# Substitutions in a minibinder against an ArsR/SmtB family transcription factor

The target is a metalloregulator ArsR/SmtB family transcription factor from Gammaproteobacteria.

Target sequence: MNQIDISPLALFKCLAQDTRLKTLLLLSEKGPLCVCDLTESLKLSQPKISRHLADLRACQLVTDERRGKWVYYHLNPALPHWVTSVLNTTLNNNSEYLGEALSQLCCATTCD

Starting binder sequence: NSKEQMEIYFIFDEIADIPAGDKFKQIDKFIRLYKRLRRMAIKANSKFAREYLEEGDKIYKEVMEEYKAELNQ

Predicted starting complex, target first:
């Protein structure tokens, strides 16, 4: 299995921003998602979400794939298990941190 | 229209990627992309386009301030 090598410091530096952390937790639970899904879930403008997604891609935490005319984002499948465990543990013990974000996402499942 | 929105989206996505890389080696490319985004957004004159241009303006200001500071060292 080919895994990326990400240091703990690099991981936590990338996660130390409210929107980036929430985005990763949503992708961990519901991915793949497009920018408009995240816009509705997180109540931020689409360009701000796009900018945060570029930051997460630079951290190697997310990748994207094109589905027709839309781009969908998901956790990087090459992430080592300890990273995905950090995300899962964080979500499972801090679900209130996402607030209404997950319920908003369940109602808006397409980028149209 | 949807083609116009997607083109703005992808130009912006490319602009947003440059700060994470070696942005000063790519400064000419960055400026070209920003000017293209600005032209397309002004022509489109939609809420979608204005929001992307507004965020693009912020990235441009940040990168150019950092670039000017680097040149002064």
């Amino acid at each position: 299995m080919n895994q990326i090598d990400i240091s703990p410091l690099a991981l936590f530096k990338c996660l130390a921003q409210d929107t980036r952390l929430k985005t990763l937790l949503l992708l961990s639970e519901k991915g793949p998602l497009c920018v408009c899904d995240l816009t509705e879930s997180l109540k931020l403008s689409q360009p701000k979400i796009s900018r945060h997604l570029a930051d997460l891609r630079a951290c190697q935490l997310v990748t994207d794939e094109r589905r027709g005319k839309w781009v969908y984002y998901h956790l990087n499948p090459a992430l080592p298990h300890w990273v995905t465990s950090v995300l899962n543990t964080t979500l499972n013990n801090n679900s209130e941190y996402l607030g209404e974000a997950l319920s908003q996402l369940c109602c808006a499942t397409t980028c149209d | 229209n949807s083609k116009e929105q997607m083109e703005i989206y992808f130009i912006f996505d490319e602009i947003a990627d440059i700060p994470a890389g070696d942005k000063f080696k790519q400064i000419d490319k960055f400026i070209r992309l920003y000017k293209r985004l600005r032209r397309m957004a002004i022509k489109a004159n939609s809420k979608f386009a204005r929001e992307y241009l507004e965020e693009g303006d912020k990235i441009y200001k940040e990168v150019m301030e950092e670039y000017k500071a680097e040149l002064n060292q």

All structures and effects described here come from computation, not from experiment.

## 1. Tyr9Phe

Tyr9Phe, in the binder's first helix, is predicted to be strongly deleterious. In the starting design, which serves as the first reference, Tyr9 rests against target Val35 and hydrogen bonds to target Tyr73. Phenylalanine keeps the ring but lacks the hydroxyl, and the variant cannot be placed reliably on the target. This suggests that the starting interface depends on that hydrogen bond, though there are no new contacts to check the idea against.

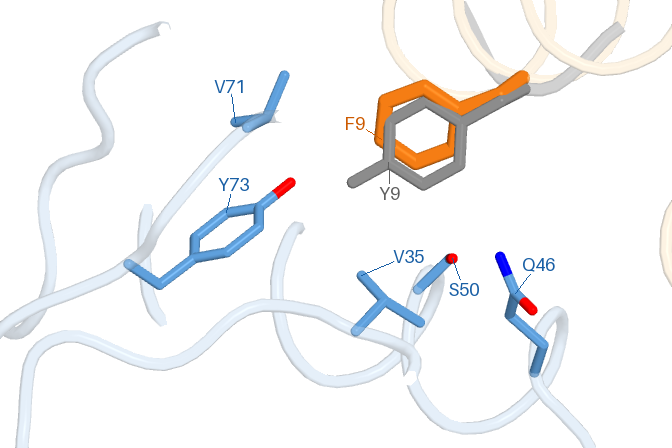
Tyr9Phe laid onto the reference pose, with the old side chain in gray, the new one in orange and target Val35, Gln46, Ser50, Val71 and Tyr73 in blue. Here and below, any dashes link polar atoms that lie close in one sampled model; the text goes by what most predictions agree on, which may be fewer bonds.

## 2. Tyr52Gln

With Tyr52Gln, in the binder's third helix, predicted affinity decreases sharply. Tyr52 lies against target Gln46 and Pro47 and hydrogen bonds to Gln46 and Ser50. Glutamine can also form hydrogen bonds, but it offers no broad, flat surface, and no dependable binding mode emerges. Polar groups alone apparently cannot stand in for the ring.

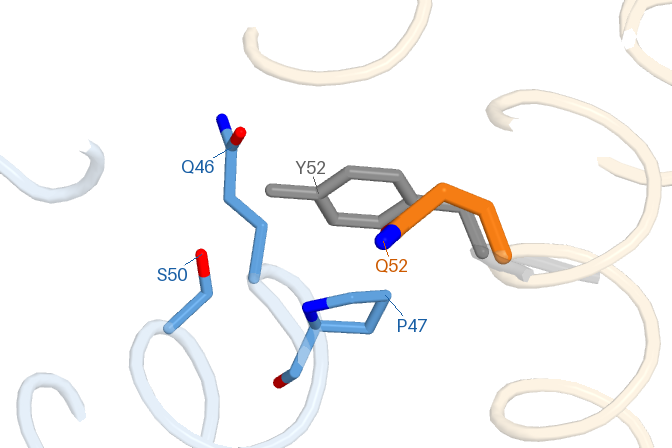
Tyr52Gln superimposed on the reference pose, beside target Gln46, Pro47 and Ser50.

## 3. Phe12Trp

Computed binding goes down steeply with Phe12Trp in the first helix. The binder's Phe12 nestles against Pro47, Ser50 and Arg51, all on one target helix. Tryptophan is aromatic too, yet it leaves the binder's position uncertain. The likeliest reading is that the larger indole does not fit where a phenyl ring does.

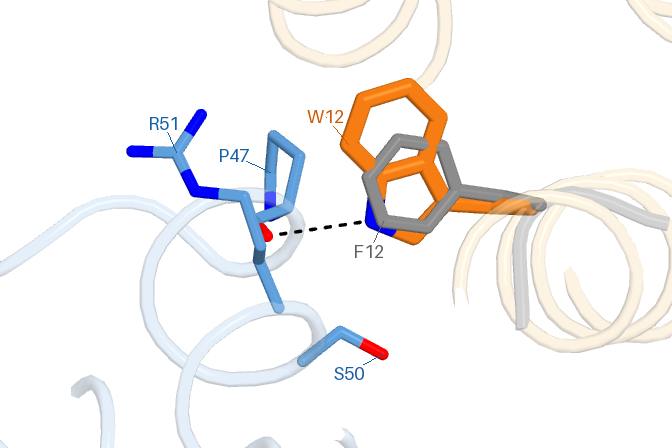
Phe12Trp with target Pro47, Ser50 and Arg51.

## 4. Asp13Lys

The charge reversal Asp13Lys, also in the first helix, improves the modelled interface. Asp13 forms a salt bridge with target Arg57, whereas lysine pairs with Asp64 on a target strand and lays its chain against target Val71. The binder's Asp17 already pairs with Arg57, so the substitution plausibly trades a duplicated interaction for a new one.

There are costs. Binder Asp17 now sits near the like charge of target Asp64, and binder Phe12 loses touch with target Arg51. Two hydrogen bonds also disappear, from binder Tyr9 to target Tyr73 and from binder Tyr52 to target Ser50. Even so, this variant becomes the reference.

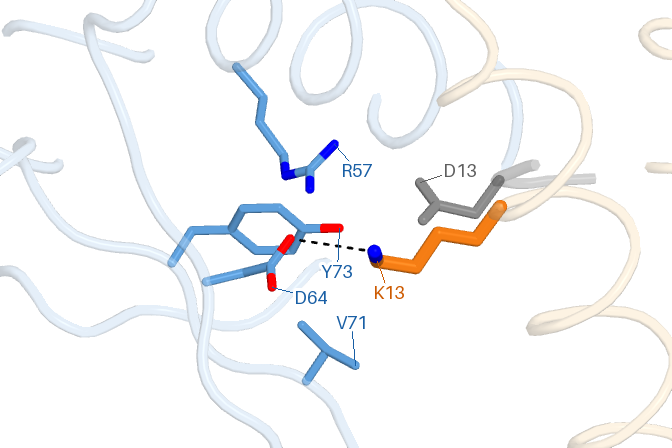
Asp13Lys among target Arg57, Asp64, Val71 and Tyr73.

## 5. Ile59Glu

The modelled interface deteriorates with Ile59Glu in the third helix. Isoleucine leans on target Arg51, and glutamate keeps that contact while adding a salt bridge. However, the binder's Glu62 loses its own salt bridge to Arg51, and its Glu55 stops packing against that residue. The like-charge contact between binder Asp17 and target Asp64 goes away, but that is not enough to compensate.

Arg51 already has acidic partners, so another probably just competes with them while removing a hydrophobic surface. Ile59 stays for the next variant.

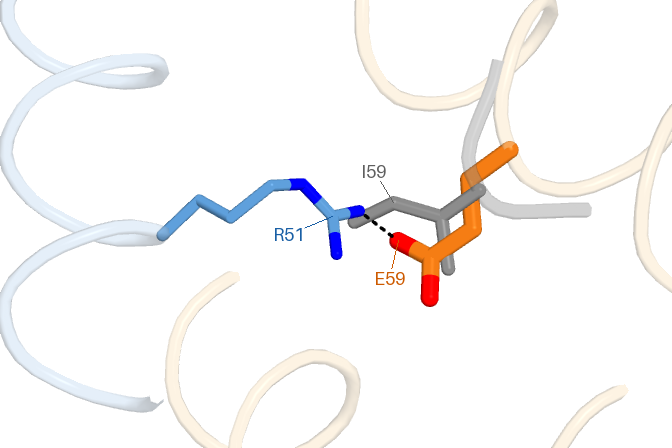
Ile59Glu next to target Arg51.

## 6. Tyr9Phe

Made this time in the Lys13 background, Tyr9Phe is predicted to be beneficial. Here the binder's Tyr9 touches target Val35 and Trp70 and has no hydrogen bond to target Tyr73. Phenylalanine sits against target Val35 and Val71, a nonpolar pair well suited to a plain ring.

The contrast with variant 1 suggests that the hydroxyl is useful while it has a partner and dispensable once it has none. A substitution's effect can reverse when a neighbour changes. Phe9 joins Lys13 in the reference.

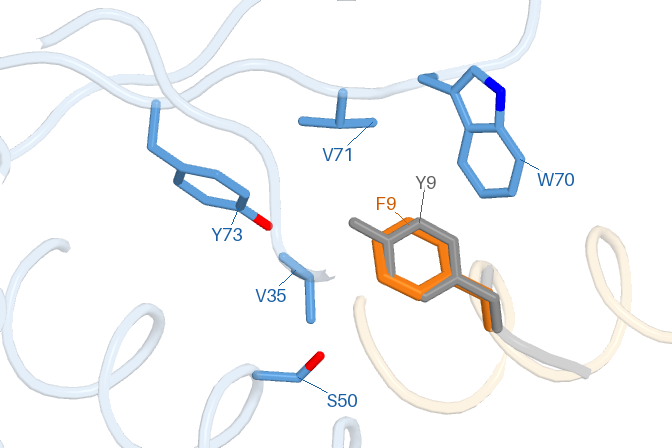
Tyr9Phe with target Val35, Ser50, Trp70, Val71 and Tyr73.

## 7. Ile59Met

Predicted affinity increases with Ile59Met. Both side chains pack against target Arg51, and the only other difference is that binder Met6 loses contact with target Trp70, so the contacts do not explain the gain. Perhaps methionine, which is flexible and unbranched, fits the arginine's aliphatic stem more easily than β-branched isoleucine does. Met59 is carried forward.

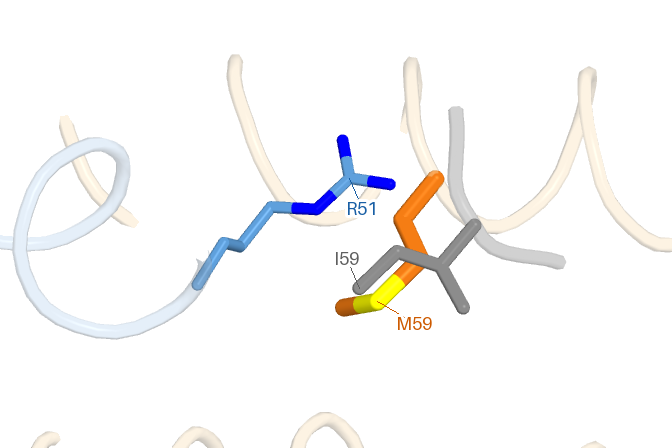
Ile59Met alongside target Arg51.

## 8. Phe9Asp

Phe9Asp makes computed binding go down drastically. The binder's Phe9 covers target Val35 and Val71, while the aspartate variant finds no convincing arrangement on the target. A short, charged side chain would leave those valines uncovered and be costly to bury beside them. The reference keeps Phe9.

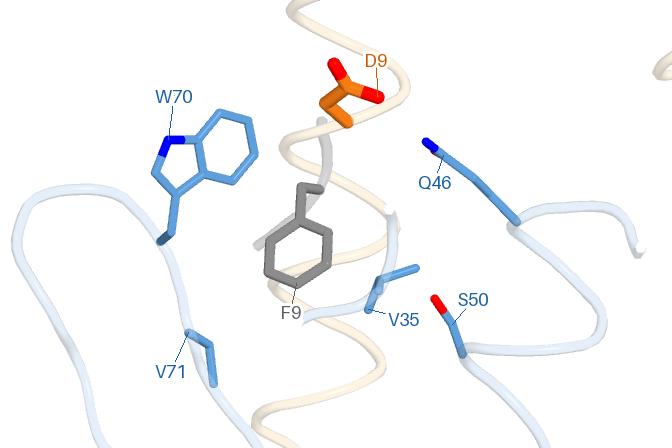
Phe9Asp near target Val35, Gln46, Ser50, Trp70 and Val71.

## 9. Pro19Ala

The modelled interface improves greatly with Pro19Ala, in the first helix. Neither proline nor alanine makes a lasting contact with the target, but three nearby binder residues gain one: Lys13 with target Arg57, Ala16 with target Arg51, and Ala20 with target Ala54.

Proline lacks the backbone NH needed for helical hydrogen bonding and tends to distort a helix. Alanine probably lets this stretch form a more regular helix that lies closer to the target. The variant becomes the reference, showing that a position can matter without touching the target itself.

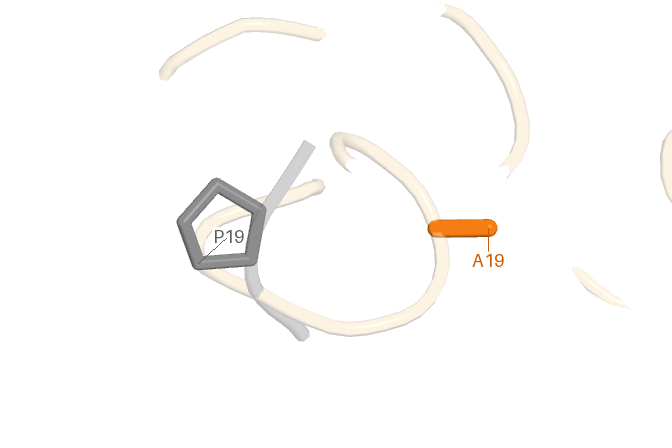
Pro19Ala with the previous binder laid onto the new pose and no target residue close enough to be drawn.

## 10. Tyr52Lys

Tyr52Lys is predicted to be highly deleterious. In the reference, the binder's Tyr52 still packs against target Gln46 and Pro47 and hydrogen bonds to Gln46. With lysine, the complex has no trustworthy geometry. As with glutamine, the missing ring is the probable cause, and a positive charge near target Lys48 may add to the problem. Tyr52 is retained.

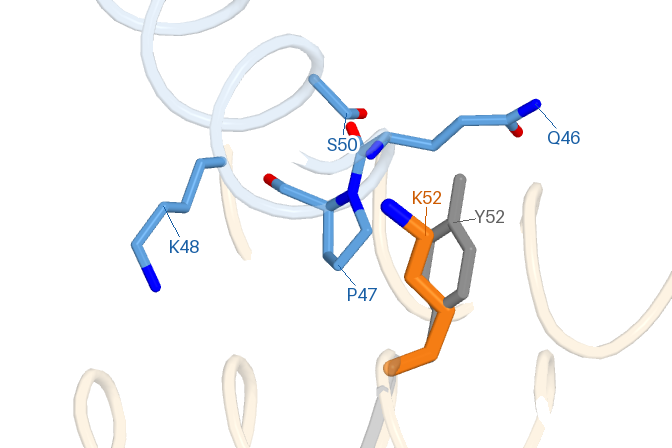
Tyr52Lys placed on the reference pose, with target Gln46, Pro47, Lys48 and Ser50.

## 11. Glu51Gln

Glu51Gln, in the binder's third helix, leaves predicted affinity essentially unchanged. Glutamine touches target Pro47 just as glutamate does, so this contact seems to need the shape of the side chain more than its charge. The salt bridge between binder Glu55 and target Lys48 is lost without an evident penalty. The substitution is not adopted.

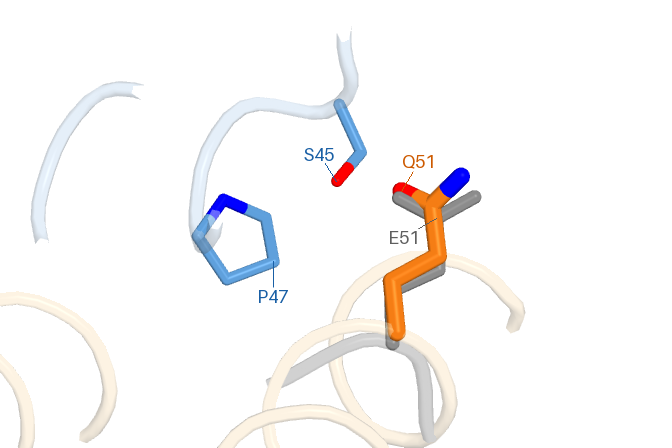
Glu51Gln beside target Ser45 and Pro47.

## 12. Met59Trp

With Met59Trp, the modelled interface deteriorates severely. Tryptophan still packs against target Arg51, but the binder's Ala16 no longer does. The bulky indole may displace the arginine or hold the first helix away from it, although one lost contact is only a partial explanation for so large an effect. Met59 remains.

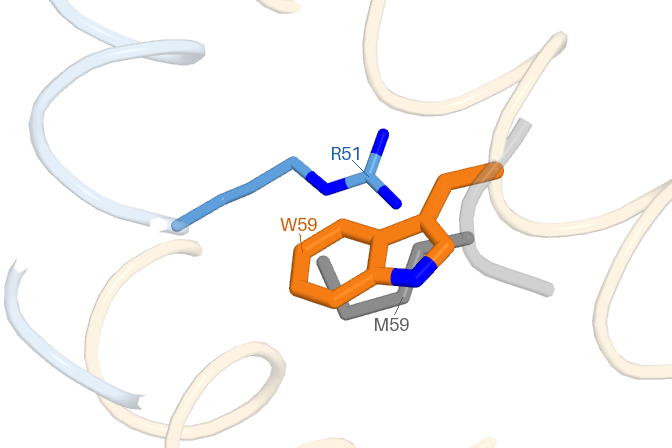
Met59Trp and target Arg51.

## 13. Met59Leu

Met59Leu is predicted to be neutral. Leucine takes over the packing against target Arg51, and nothing else shifts. Taken with isoleucine, glutamate and tryptophan, this points to a preference for a medium-sized hydrophobic side chain without β-branching. With nothing gained, the reference keeps methionine.

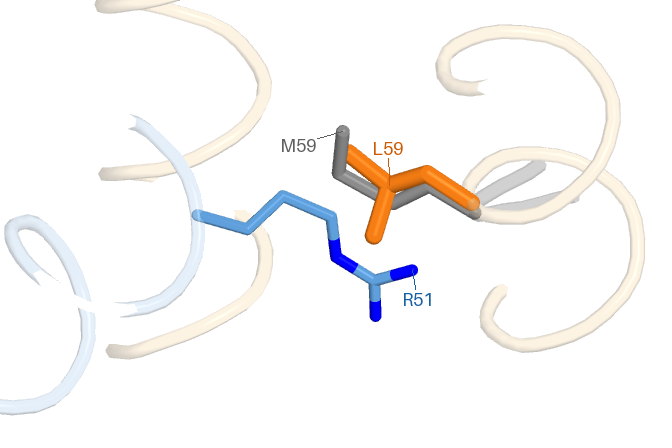
Met59Leu against target Arg51.

## 14. Asp17Glu

Computed binding holds about steady with Asp17Glu in the first helix. Glutamate preserves the salt bridge to target Arg57 and also packs against that residue. On the other hand, it comes close to the negative charge of target Asp64, and binder Lys13 loses its packing with Arg57. These changes seem to cancel, and Asp17 stays.

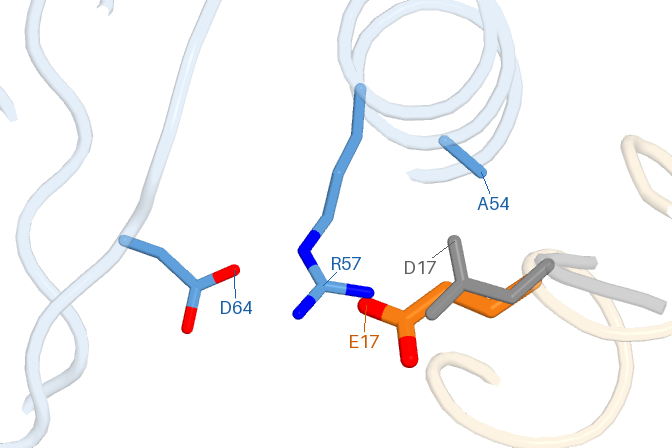
Asp17Glu with target Ala54, Arg57 and Asp64.

## 15. Tyr52Phe

The modelled interface is much the same after Tyr52Phe. Phenylalanine gives up the hydrogen bond to target Gln46 but still lies against both Gln46 and Pro47. In this background, the ring therefore appears to supply most of what tyrosine contributes. The reference is unchanged.

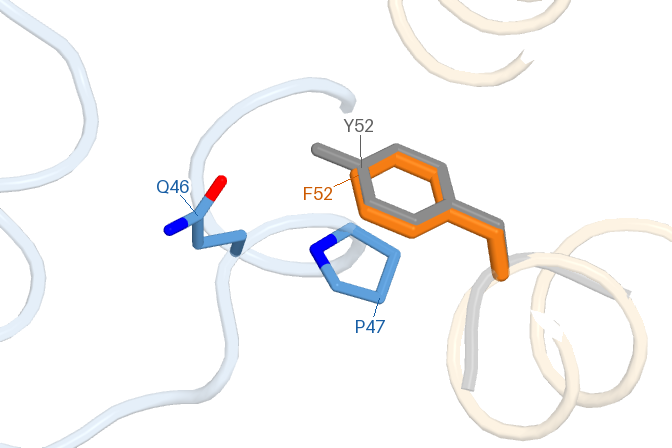
Tyr52Phe beside target Gln46 and Pro47.

## 16. Tyr52Ile

Predicted affinity decreases with Tyr52Ile. Isoleucine keeps tyrosine's contact with target Pro47 but loses both the packing and the hydrogen bond with target Gln46, which binder Phe48 now touches instead. The first helix is affected too: binder Phe9 loses target Val71, and binder Lys13 moves onto that valine and away from target Arg57 and Tyr73.

A hydrophobic side chain seems enough to keep the binder in place, unlike glutamine or lysine, but only the aromatic rings span both Gln46 and Pro47. Tyr52 stays.

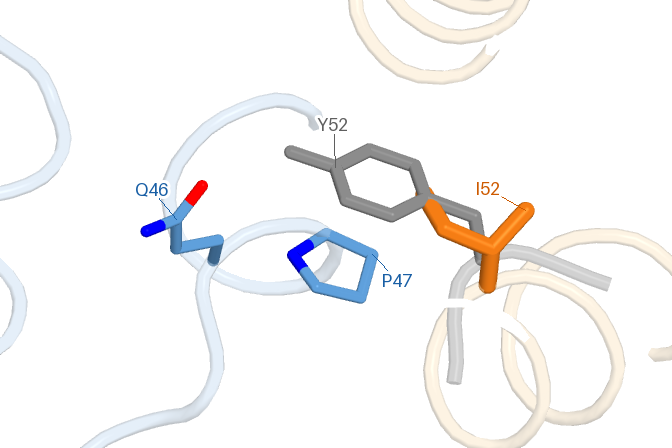
Tyr52Ile with target Gln46 and Pro47.

## The resulting design

The best design overall is variant 9, which combines Tyr9Phe, Asp13Lys, Pro19Ala and Ile59Met. It is predicted to bind far better than the starting design, and its interface is modelled with confidence.

Final binder sequence: NSKEQMEIFFIFKEIADIAAGDKFKQIDKFIRLYKRLRRMAIKANSKFAREYLEEGDKMYKEVMEEYKAELNQ

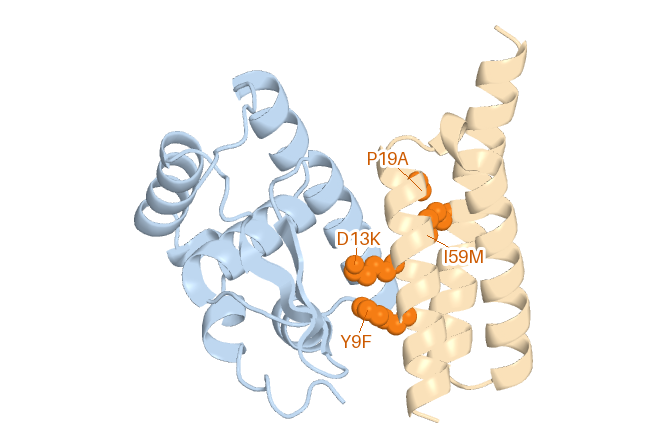
The whole final complex, with the target in pale blue, the binder in pale orange and the side chains that differ from the start as orange spheres.

## What the predictions favor against this target

The predictions favor three aromatic anchors on the binder. Position 9 covers target Val35 and Val71, with phenylalanine preferred once Lys13 is present. Phe12 fits against target Pro47, Ser50 and Arg51. Position 52 spans target Gln46 and Pro47 and can be tyrosine or phenylalanine.

Around these anchors, the models favor lysine at binder position 13 to reach target Asp64, and either acidic residue at 17 to pair with target Arg57. Target Arg51 is best served by methionine or leucine at binder position 59, with Glu55 and Glu62 supplying the salt bridges. Alanine at 19 is strongly favored over proline, apparently because it lets binder Ala16 and Ala20 settle onto the target helix. Binder position 51 tolerates the loss of its charge. Binder Met6 and Phe10 also contact the target, at Lys69 and at Arg66 and Val71 respectively, but neither is varied here.

The predictions argue against tryptophan at binder positions 12 and 59, acidic residues at 9 and 59, non-aromatic side chains at 52, and proline at 19. They also caution against removing the Tyr9 hydroxyl while it still hydrogen bonds to target Tyr73.